Binding an aromatic and polar patch on a Chitinophagaceae RNA-binding protein

This site poses a mixed chemical problem. Tyrosine and phenylalanine rings lie among asparagines, an arginine and a glutamate, across strands, loops and the edge of a helix. A binder has to cover the rings while finding partners for the polar groups it takes out of water.

The target sequence: MNIKVSNLNRLTTVQHLLNLFVPFGVVQSVKIVKKDITGRSQGTGYVKMDRFSGNSAINGLNYFRFMNFYIEVSEAPM

The starting antibody Fv: VH: QVQLVQSGAEVRKPGASVKVSCKASGDTISDYDISWVRQAPGQGLEWMGSIYPAASNTAYAQKFQGRVTITADESTSTAYMELSSLRSEDTAIYYCARAPYGGHGADSWGKGTLVTVSS VL: DIQMTQSPSTLSASIGDRVTITCRASEGNPYSLAWYQQKPGKAPKLLIYKGSTLQSGAPSRFSGSGSGTDFTLTISSLQPDDFATYYCQQDYKRPETFGGGTKLEIK

Here is the predicted structure of the unmutated complex.
Amino acid sequence: MNIKVSNLNRLTTVQHLLNLFVPFGVVQSVKIVKKDITGRSQGTGYVKMDRFSGNSAINGLNYFRFMNFYIEVSEAPM
Amino acid sequence: QVQLVQSGAEVRKPGASVKVSCKASGDTISDYDISWVRQAPGQGLEWMGSIYPAASNTAYAQKFQGRVTITADESTSTAYMELSSLRSEDTAIYYCARAPYGGHGADSWGKGTLVTVSS
Amino acid sequence: DIQMTQSPSTLSASIGDRVTITCRASEGNPYSLAWYQQKPGKAPKLLIYKGSTLQSGAPSRFSGSGSGTDFTLTISSLQPDDFATYYCQQDYKRPETFGGGTKLEIK
């Protein structure tokens, strides 16, 4: 399952996002989209997990206050 | 020491819009969360949304999504809340509140702005 | 949405009493739980944040405790100034939600 994370604080690193998801299960990969015109993070990341752990993470983390921003977590297209 | 000064009471008809201001006197709003919380007569507190002005990051309660717009002007240390498509159920006192960055509860509150929606 | 259930909705007590007010969250992990006091015609005032940390300027007779889903506000010896309505609040998920309030009245 590919998971999209939106409204991330621009200071969020791959390690921050990994640490956020590991309580829900094995994290297969983590990416943060870094490309805008300025090279700054666009506040979007992607996490891959198995479907059971991924659904648990979506339910637990959607609208969660992470680094002071209320993030959005949903299943992303493959 | 810090005062949140809100704009004055408003009377509106159903279907109209209202915009309430909240100015931080003697300090900045840049490193704080500014929240808007309303209270209908005889009722409890209801969070509407918030803004972190330094990043222009907003969050809204789903109930108000599409009707509420929260903005800030850092140069004047002023936050704004605009509520559109007003109904009689929107009659309430609207508070702005300031919390330290990092979610430590709202330690400063405006005195409230009464918005009355009547035909 | 996280439901915040306060109890009791009304509490009658005498000066000098120890009182407790409870707040239950529908989901656990509200490390950012806050307690507010509100008097008629006035804005809420922060008493407790992060579940148990007393706000600067709040009287030391107020304390907060609890974890997970169950939290309490305690007034160790009730004073005349403490008759008010009390609200709990979570802000760890949006929408931020308040409890329904507890009105503390003189017995």
């Amino acid at each position: 399952m590919n998971i999209k994370v939106s409204n991330l604080n621009r200071l969020t690193t791959v390690q921050h996002l990994l640490n956020l998801f590991v309580p829900f299960g094995v994290v297969q990969s983590v990416k943060i989209v870094k490309k805008d015109i300025t090279g700054r993070s666009q506040g979007t990341g992607y996490v891959k997990m198995d479907r059971f752990s991924g659904n648990s993470a979506i339910n637990g983390l959607n609208y969660f206050r992470f680094m002071n921003f209320y993030i959005e977590v949903s299943e992303a297209p493959m | 020491q810090v005062q949140l000064v809100q704009s004055g009471a408003e009377v509106r008809k159903p279907g109209a819009s209202v915009k309430v201001s909240c100015k931080a006197s003697g300090d900045t709003i840049s490193d704080y969360d500014i929240s808007w919380v309303r209270q209908a007569p005889g009722q409890g507190l209801e969070w509407m949304g918030s803004i972190y002005p330094a990043a222009s990051n907003t969050a809204y309660a789903q109930k108000f999504q599409g009707r509420v717009t929260i903005t800030a002007d850092e140069s004047t240390s002023t936050a704004y809340m605009e509520l559109s498509s007003l109904r009689s159920e929107d009659t309430a006192i609207y508070y702005c509140a300031r919390a330290p960055y990092g979610g430590h509860g709202a330690d400063s509150w405006g005195k409230g702005t009464l918005v009355t929606v009547s035909s | 949405d996280i439901q915040m259930t306060q109890s009791p909705s009304t509490l009658s007590a005498s000066i000098g009493d120890r009182v407790t007010i409870t707040c239950r969250a529908s989901e656990g992990n509200p490390y950012s739980l806050a307690w507010y006091q509100q008097k008629p015609g006035k804005a809420p005032k922060l008493l407790i944040y992060k579940g148990s940390t007393l706000q600067s300027g709040a009287p030391s007779r107020f304390s907060g405790s609890g974890s997970g889903t169950d939290f309490t506000l305690t007034i160790s010896s009730l004073q005349p100034d403490d008759f008010a309505t009390y609200y709990c609040q979570q802000d760890y998920k949006r929408p931020e939600t308040f409890g329904g309030g507890t009105k503390l009245e003189i017995k």

Residues are numbered sequentially along each chain. The structures and binding outcomes here are all computational predictions, and none has been measured in an experiment. Each trial makes swaps in the incumbent, the best design so far, and is compared with it.

Might the variant with heavy-chain A54S + G102S and light-chain R94H be expected to bind more poorly? Yes, far poorer binding is expected, and no reliable pose emerges. In the incumbent, light-chain R94 in CDR-L3 lies against target Y63 and Y70 and forms a salt bridge with E72. A shorter, mostly neutral histidine probably cannot do both, though the other swaps may contribute.

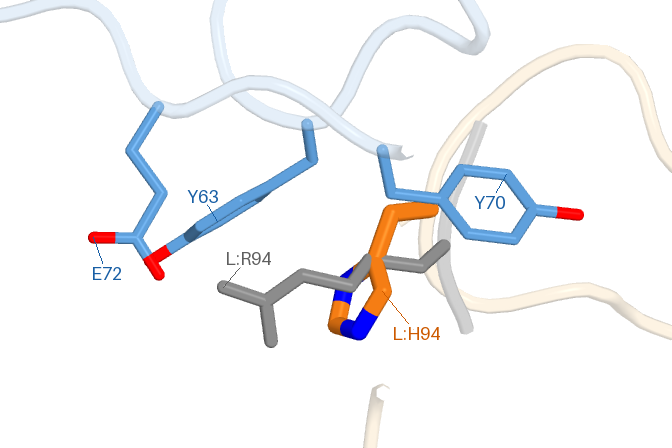
Light-chain R94H is overlaid on the earlier pose near target Y63, Y70 and E72, with the old side chain gray, the new one orange and the target's residues blue. These views use one predicted model apiece and draw its polar contacts as dashes; only those that persist from model to model count as bonds in the text.

So if I introduce heavy-chain D33Q + Y101L + G102Y + G103W, does predicted binding go down? Yes, it drops steeply, with no dependable pose. The swaps remove the charge that pairs D33 with target R65 and the hydroxyl that Y101 offers target N9. Large rings replacing glycines may also crowd CDR-H3.

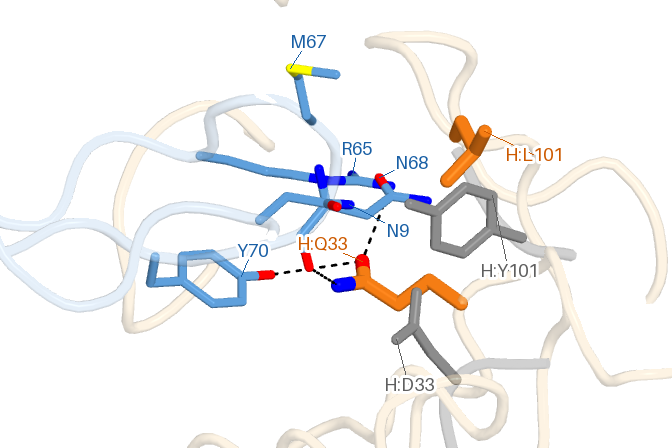
Heavy-chain D33Q + Y101L is shown near target N9, R65 and N68.

Does heavy-chain D33G + A55S + Y101N + G103L make this a better binder? No, a worse one by prediction. G33 gives up the salt bridge to target R65 and the hydrogen bond to N68, while N101 bonds to target N68 instead of N9. S55 settles against target F69, but heavy-chain Y52 leaves that ring and N57 releases target N7.

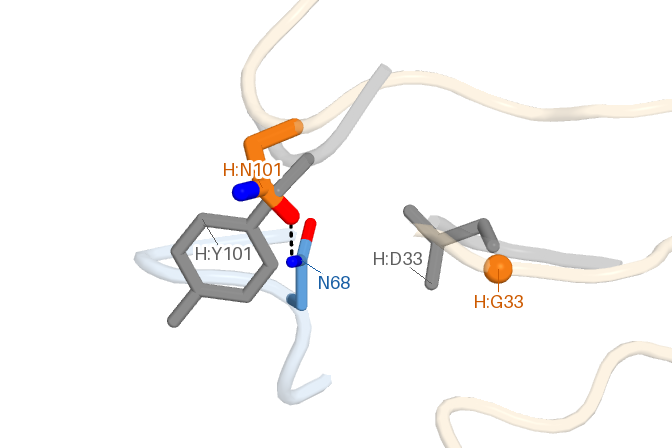
Heavy-chain Y101N + D33G is shown by target N68, with the old binder overlaid on the new pose.

Might heavy-chain I29F + S30T + G102D with light-chain R94S be expected to weaken binding? Yes, greatly, and the model finds no convincing pose. Heavy-chain I29 and S30 have no steady contacts to lose. Serine at light-chain 94 is too small to cover the target's tyrosines or reach E72, a plausible cause that leaves the effect of G102D unknown.

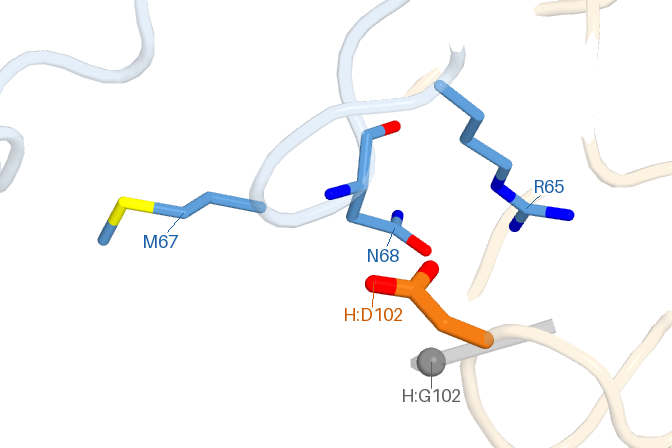
Heavy-chain G102D is overlaid on the earlier pose near target R65, M67 and N68.

If I introduce heavy-chain N57Y and light-chain Y92W + R94M, does predicted binding go down? Yes, it drops, and the antibody sits differently. Heavy-chain residue 57 moves from target N7 and F69 to N9 and M67. Light-chain W92 meets target Y70 without the old backbone bond to R65, and M94 only grazes target N68, leaving the arginine's partners behind.

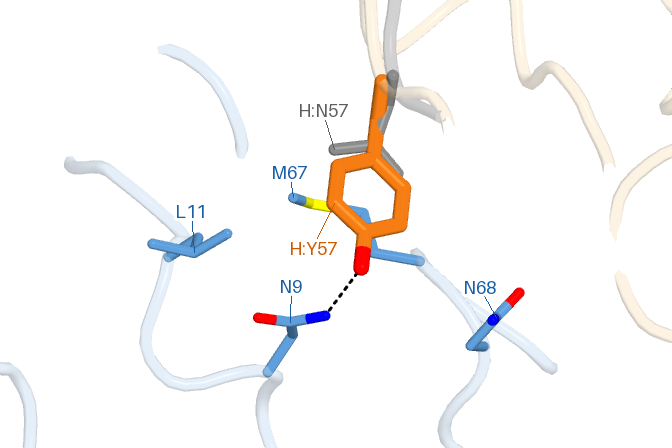
Heavy-chain N57Y is shown near target N9 and M67, with the old binder overlaid on the new pose.

Does heavy-chain A99R + G102D with light-chain K93Y make a better binder? Yes, the prediction says it does, and this becomes the incumbent. G102 offered only a backbone bond to target N68; D102 forms a salt bridge with R65 and bonds to the M67 and N68 backbone. Heavy-chain D33 and light-chain D91 lose their own bridges to R65.

Light-chain Y93 keeps the lysine's bond to the target G60 backbone and rests on G60 and F64, while letting go of N59 and Y63. Heavy-chain R99 newly presses against target R65 despite their like charges, perhaps tolerated because acids are nearby. No single swap can take the credit.

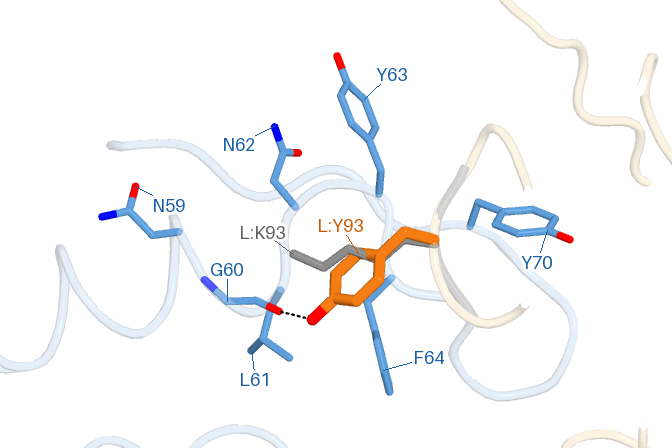
Light-chain K93Y is shown beside target N59, G60, Y63 and F64.

Might heavy-chain D31T + A55E with light-chain Y92D + Y93H be expected to bind more poorly? Yes, poorer binding is expected. E55 gains a salt bridge to target R10, and D92 and H93 keep the backbone bonds to target R65 and G60. However, heavy-chain N57 releases target N7, and light-chain E96 loses a bridge to R65 as heavy-chain D33 regains one. These mixed contacts leave the drop unexplained.

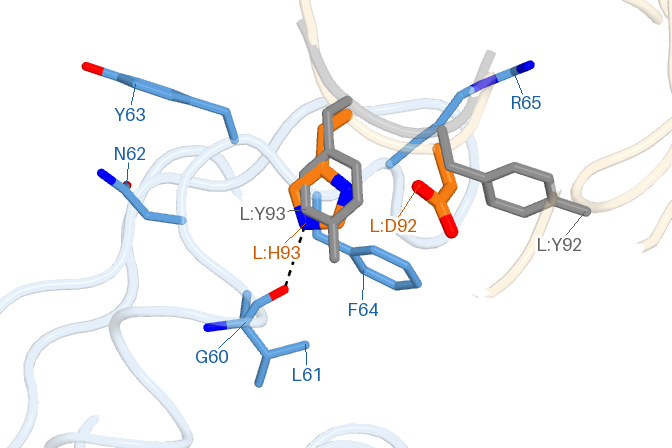
Light-chain Y93H + Y92D is shown near target G60, Y63, F64 and R65.

So if I introduce heavy-chain S30T + G105A + A106L and light-chain S52N, does predicted binding go down? No, it goes up, and these swaps are carried forward. None of the positions steadily touches the target before or after, so contacts do not explain the gain. Replacing a flexible glycine and adding bulk beside it might steady CDR-H3.

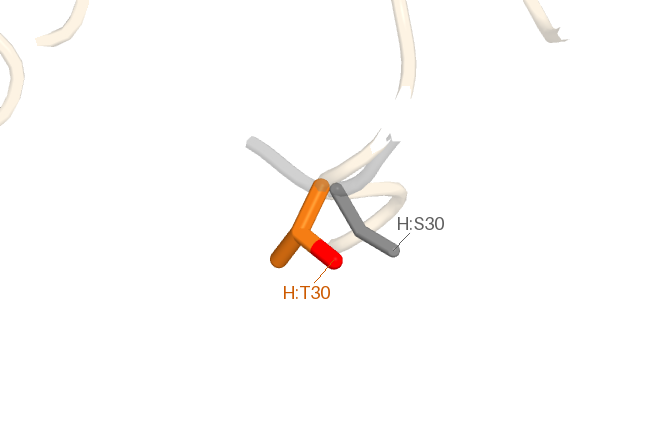
Heavy-chain S30T is shown with no target residue close enough to draw.

Does light-chain Y93K + R94M make a better binder? No, it is predicted to make a worse one. K93 recovers its contacts with target N59 and Y63. M94 keeps the backbone bond to target Y63 and still lies against Y63 and Y70, but cannot form the salt bridge with E72. That suggests the charge matters as well as the shape, although the return to lysine could also cost something.

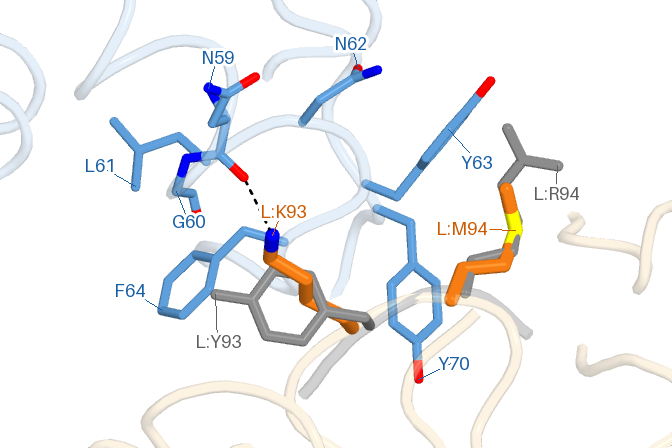
Light-chain Y93K + R94M is shown near target N59, G60, Y63, F64 and Y70.

Might heavy-chain Y52W with light-chain Y92T be expected to bind more poorly? No, it should bind better, and it becomes the incumbent. In CDR-H2, Y52 rests on target N68 and F69; the larger tryptophan also reaches Y70 and hydrogen-bonds to N68. T92 preserves the contact with target F64 and the backbone bond to R65. A few contacts lapse, including heavy-chain A59 on target Y70. The tryptophan is the likelier source of the gain, but it is not tested alone.

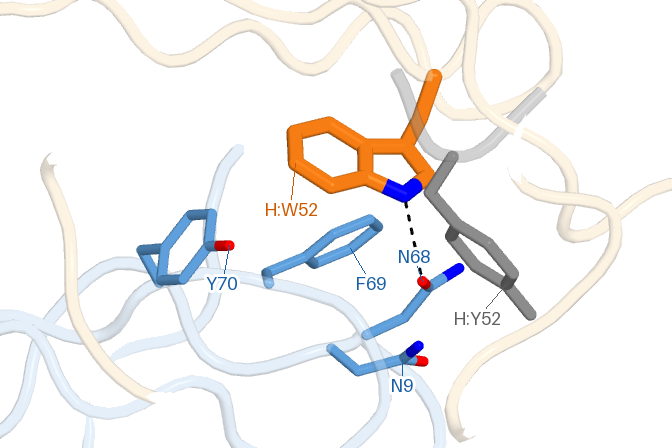
Heavy-chain Y52W is shown beside target N68, F69 and Y70.

If I introduce light-chain D91E + Y93R, does predicted binding go down? Yes, it drops. The longer E91 adds a salt bridge to target R65, and R93 extends the backbone bonding from target G60 to N59 and N62, while shifting from F64 to Y63. The added polar contacts may not repay the cost of immobilizing flexible side chains and stripping away their water.

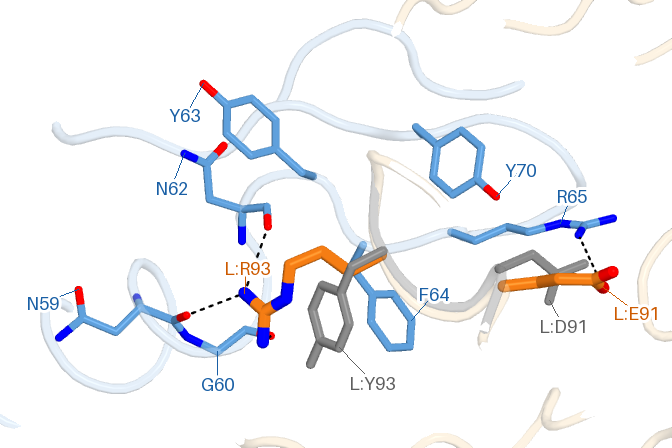
Light-chain Y93R + D91E is shown near target N59, G60, N62, Y63 and R65.

Does heavy-chain R99Y with light-chain D91Q + R94F make a better binder? No, a far worse one is predicted, without a trustworthy pose. R99Y removes the like charge beside target R65, but D91Q also removes a nearby acid, and F94 cannot pair with target E72. Any relief from repulsion appears to be outweighed.

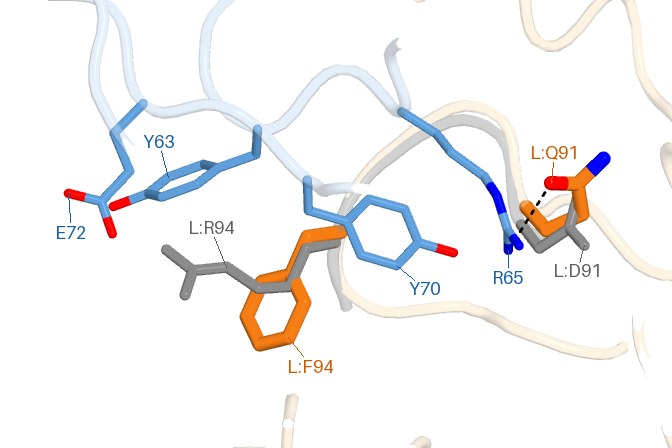
Light-chain R94F + D91Q is shown near target Y63, R65, Y70 and E72.

Might heavy-chain A54W + N57R with light-chain Y93S be expected to bind more poorly? No, binding should be similar, so the incumbent stays. W54 makes new contact with target N68 and F69, and R57 keeps target N7 and F69 while adding bonds to the N7 and L8 backbone. Meanwhile S93 loses the bond to target G60 and only brushes F64, and heavy-chain W52 stops bonding to N68. Gains and losses may cancel.

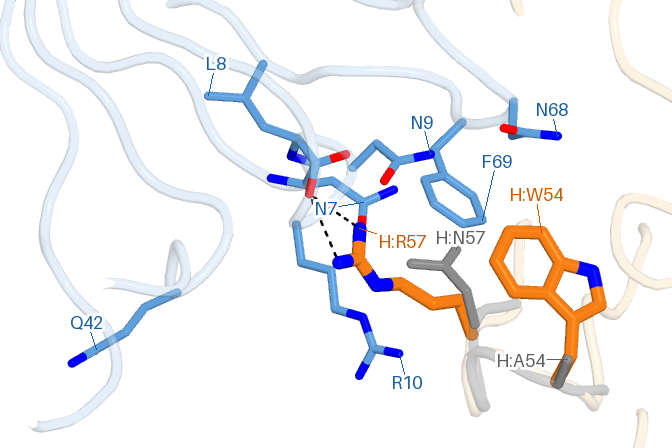
Heavy-chain N57R + A54W is shown near target N7, L8, N68 and F69.

So if I introduce heavy-chain A55F and light-chain Y31I + Y93V + R94W, does predicted binding go down? Yes, sharply, and no pose can be trusted. Both light-chain tyrosines rest on target F64 in the incumbent, so the swaps strip rings from that patch along with the charge facing E72. F55 may also crowd target F69.

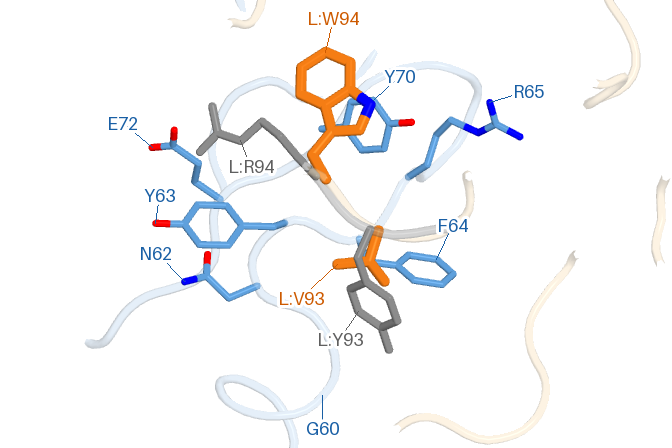
Light-chain R94W + Y93V is overlaid on the earlier pose near target G60, Y63, F64, Y70 and E72.

Does heavy-chain W52H with light-chain T92A make a better binder? No, a worse one in the model. H52 retains target F69 but loses N68 and Y70, and heavy-chain D31 also releases N68. A92 keeps the backbone bond to target R65 but no longer reaches F64. Both side chains seem too small to cover the same surface.

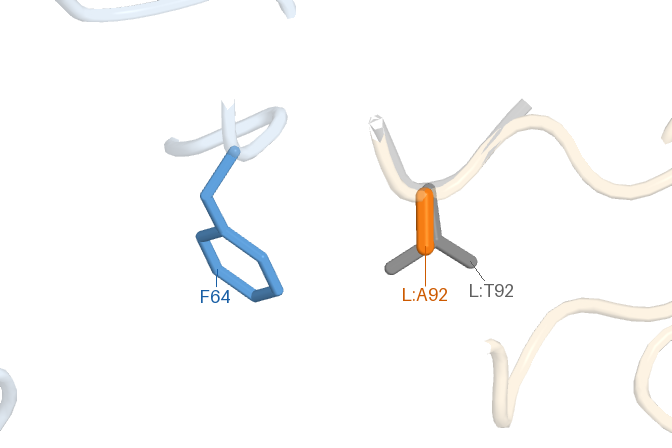
Light-chain T92A is shown beside target F64.

Might heavy-chain D31S + W52Y + D102W with light-chain R94L be expected to bind more poorly? Yes, much poorer binding is expected. The three heavy-chain positions all lose their hold on target N68, and W102 touches only M67, with no salt bridge to R65. L94 still covers target Y63 and Y70 but leaves E72 unpaired. Nonpolar contact apparently cannot replace this polar network.

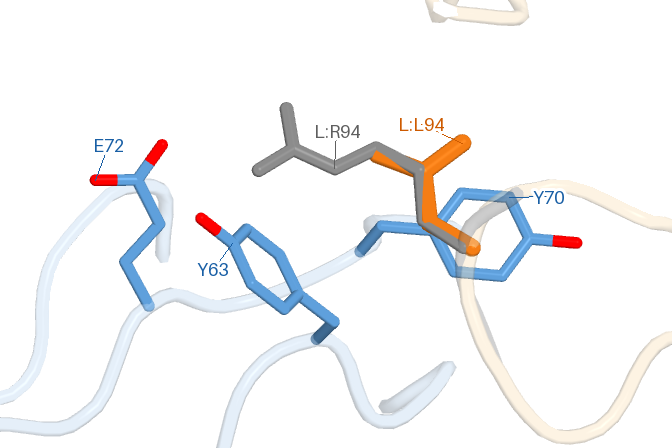
Light-chain R94L is shown near target Y63, Y70 and E72.

If I introduce heavy-chain N57Y and light-chain E96I, does predicted binding go down? Yes, it falls a long way, with no credible pose. Isoleucine cannot make the hydrogen bond from E96 to target Y70, and tyrosine may not fit where N57 meets target N7 and F69. Either change could be responsible.

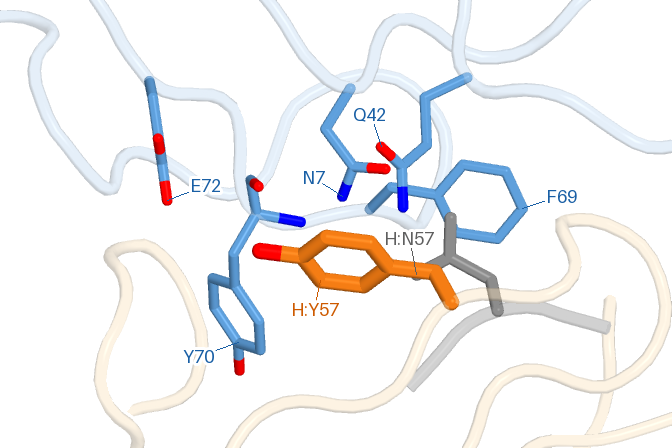
Heavy-chain N57Y is overlaid on the earlier pose near target N7, F69 and Y70.

The best design overall carries heavy-chain S30T + Y52W + A99R + G102D + G105A + A106L and light-chain S52N + Y92T + K93Y. It has a confidently modelled interface and is predicted to bind far better than the start.

Its sequence: VH: QVQLVQSGAEVRKPGASVKVSCKASGDTITDYDISWVRQAPGQGLEWMGSIWPAASNTAYAQKFQGRVTITADESTSTAYMELSSLRSEDTAIYYCARRPYDGHALDSWGKGTLVTVSS VL: DIQMTQSPSTLSASIGDRVTITCRASEGNPYSLAWYQQKPGKAPKLLIYKGNTLQSGAPSRFSGSGSGTDFTLTISSLQPDDFATYYCQQDTYRPETFGGGTKLEIK

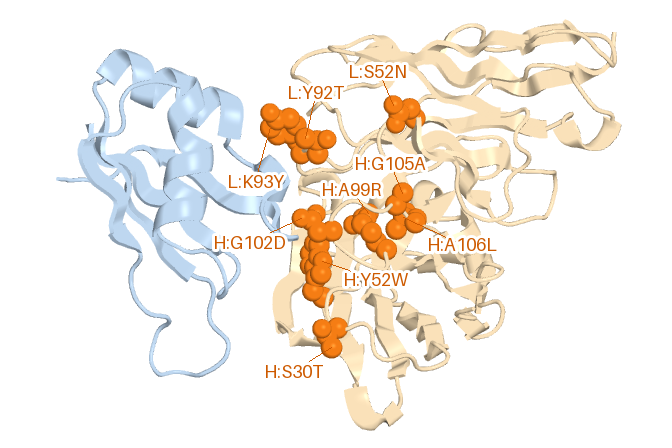
The whole final complex is shown with the target pale blue, the binder pale orange and the side chains that differ from the start as orange spheres.

What does this target want from a binder? The predictions favor arginine at light-chain 94, long enough to lie along target Y63 and Y70 and charged to meet E72. Every variant replacing it fares worse, though always alongside other swaps. The rest of CDR-L3 supplies backbone bonds from D91 to target Y70 and from T92 to R65, a tyrosine at 93 bridging G60 and F64, and an acid at 96 bonding to Y70. Light-chain Y31 helps cover F64.

On the heavy chain, the predictions favor tryptophan at 52 across target N68, F69 and Y70, aspartate at 102 facing R65 and the N68 backbone, and asparagine or perhaps arginine at 57 reaching N7. They disfavor trading these polar partners for hydrophobic bulk or shrinking the side chains that cover the target's rings, and an extra salt bridge is no guarantee of better predicted binding.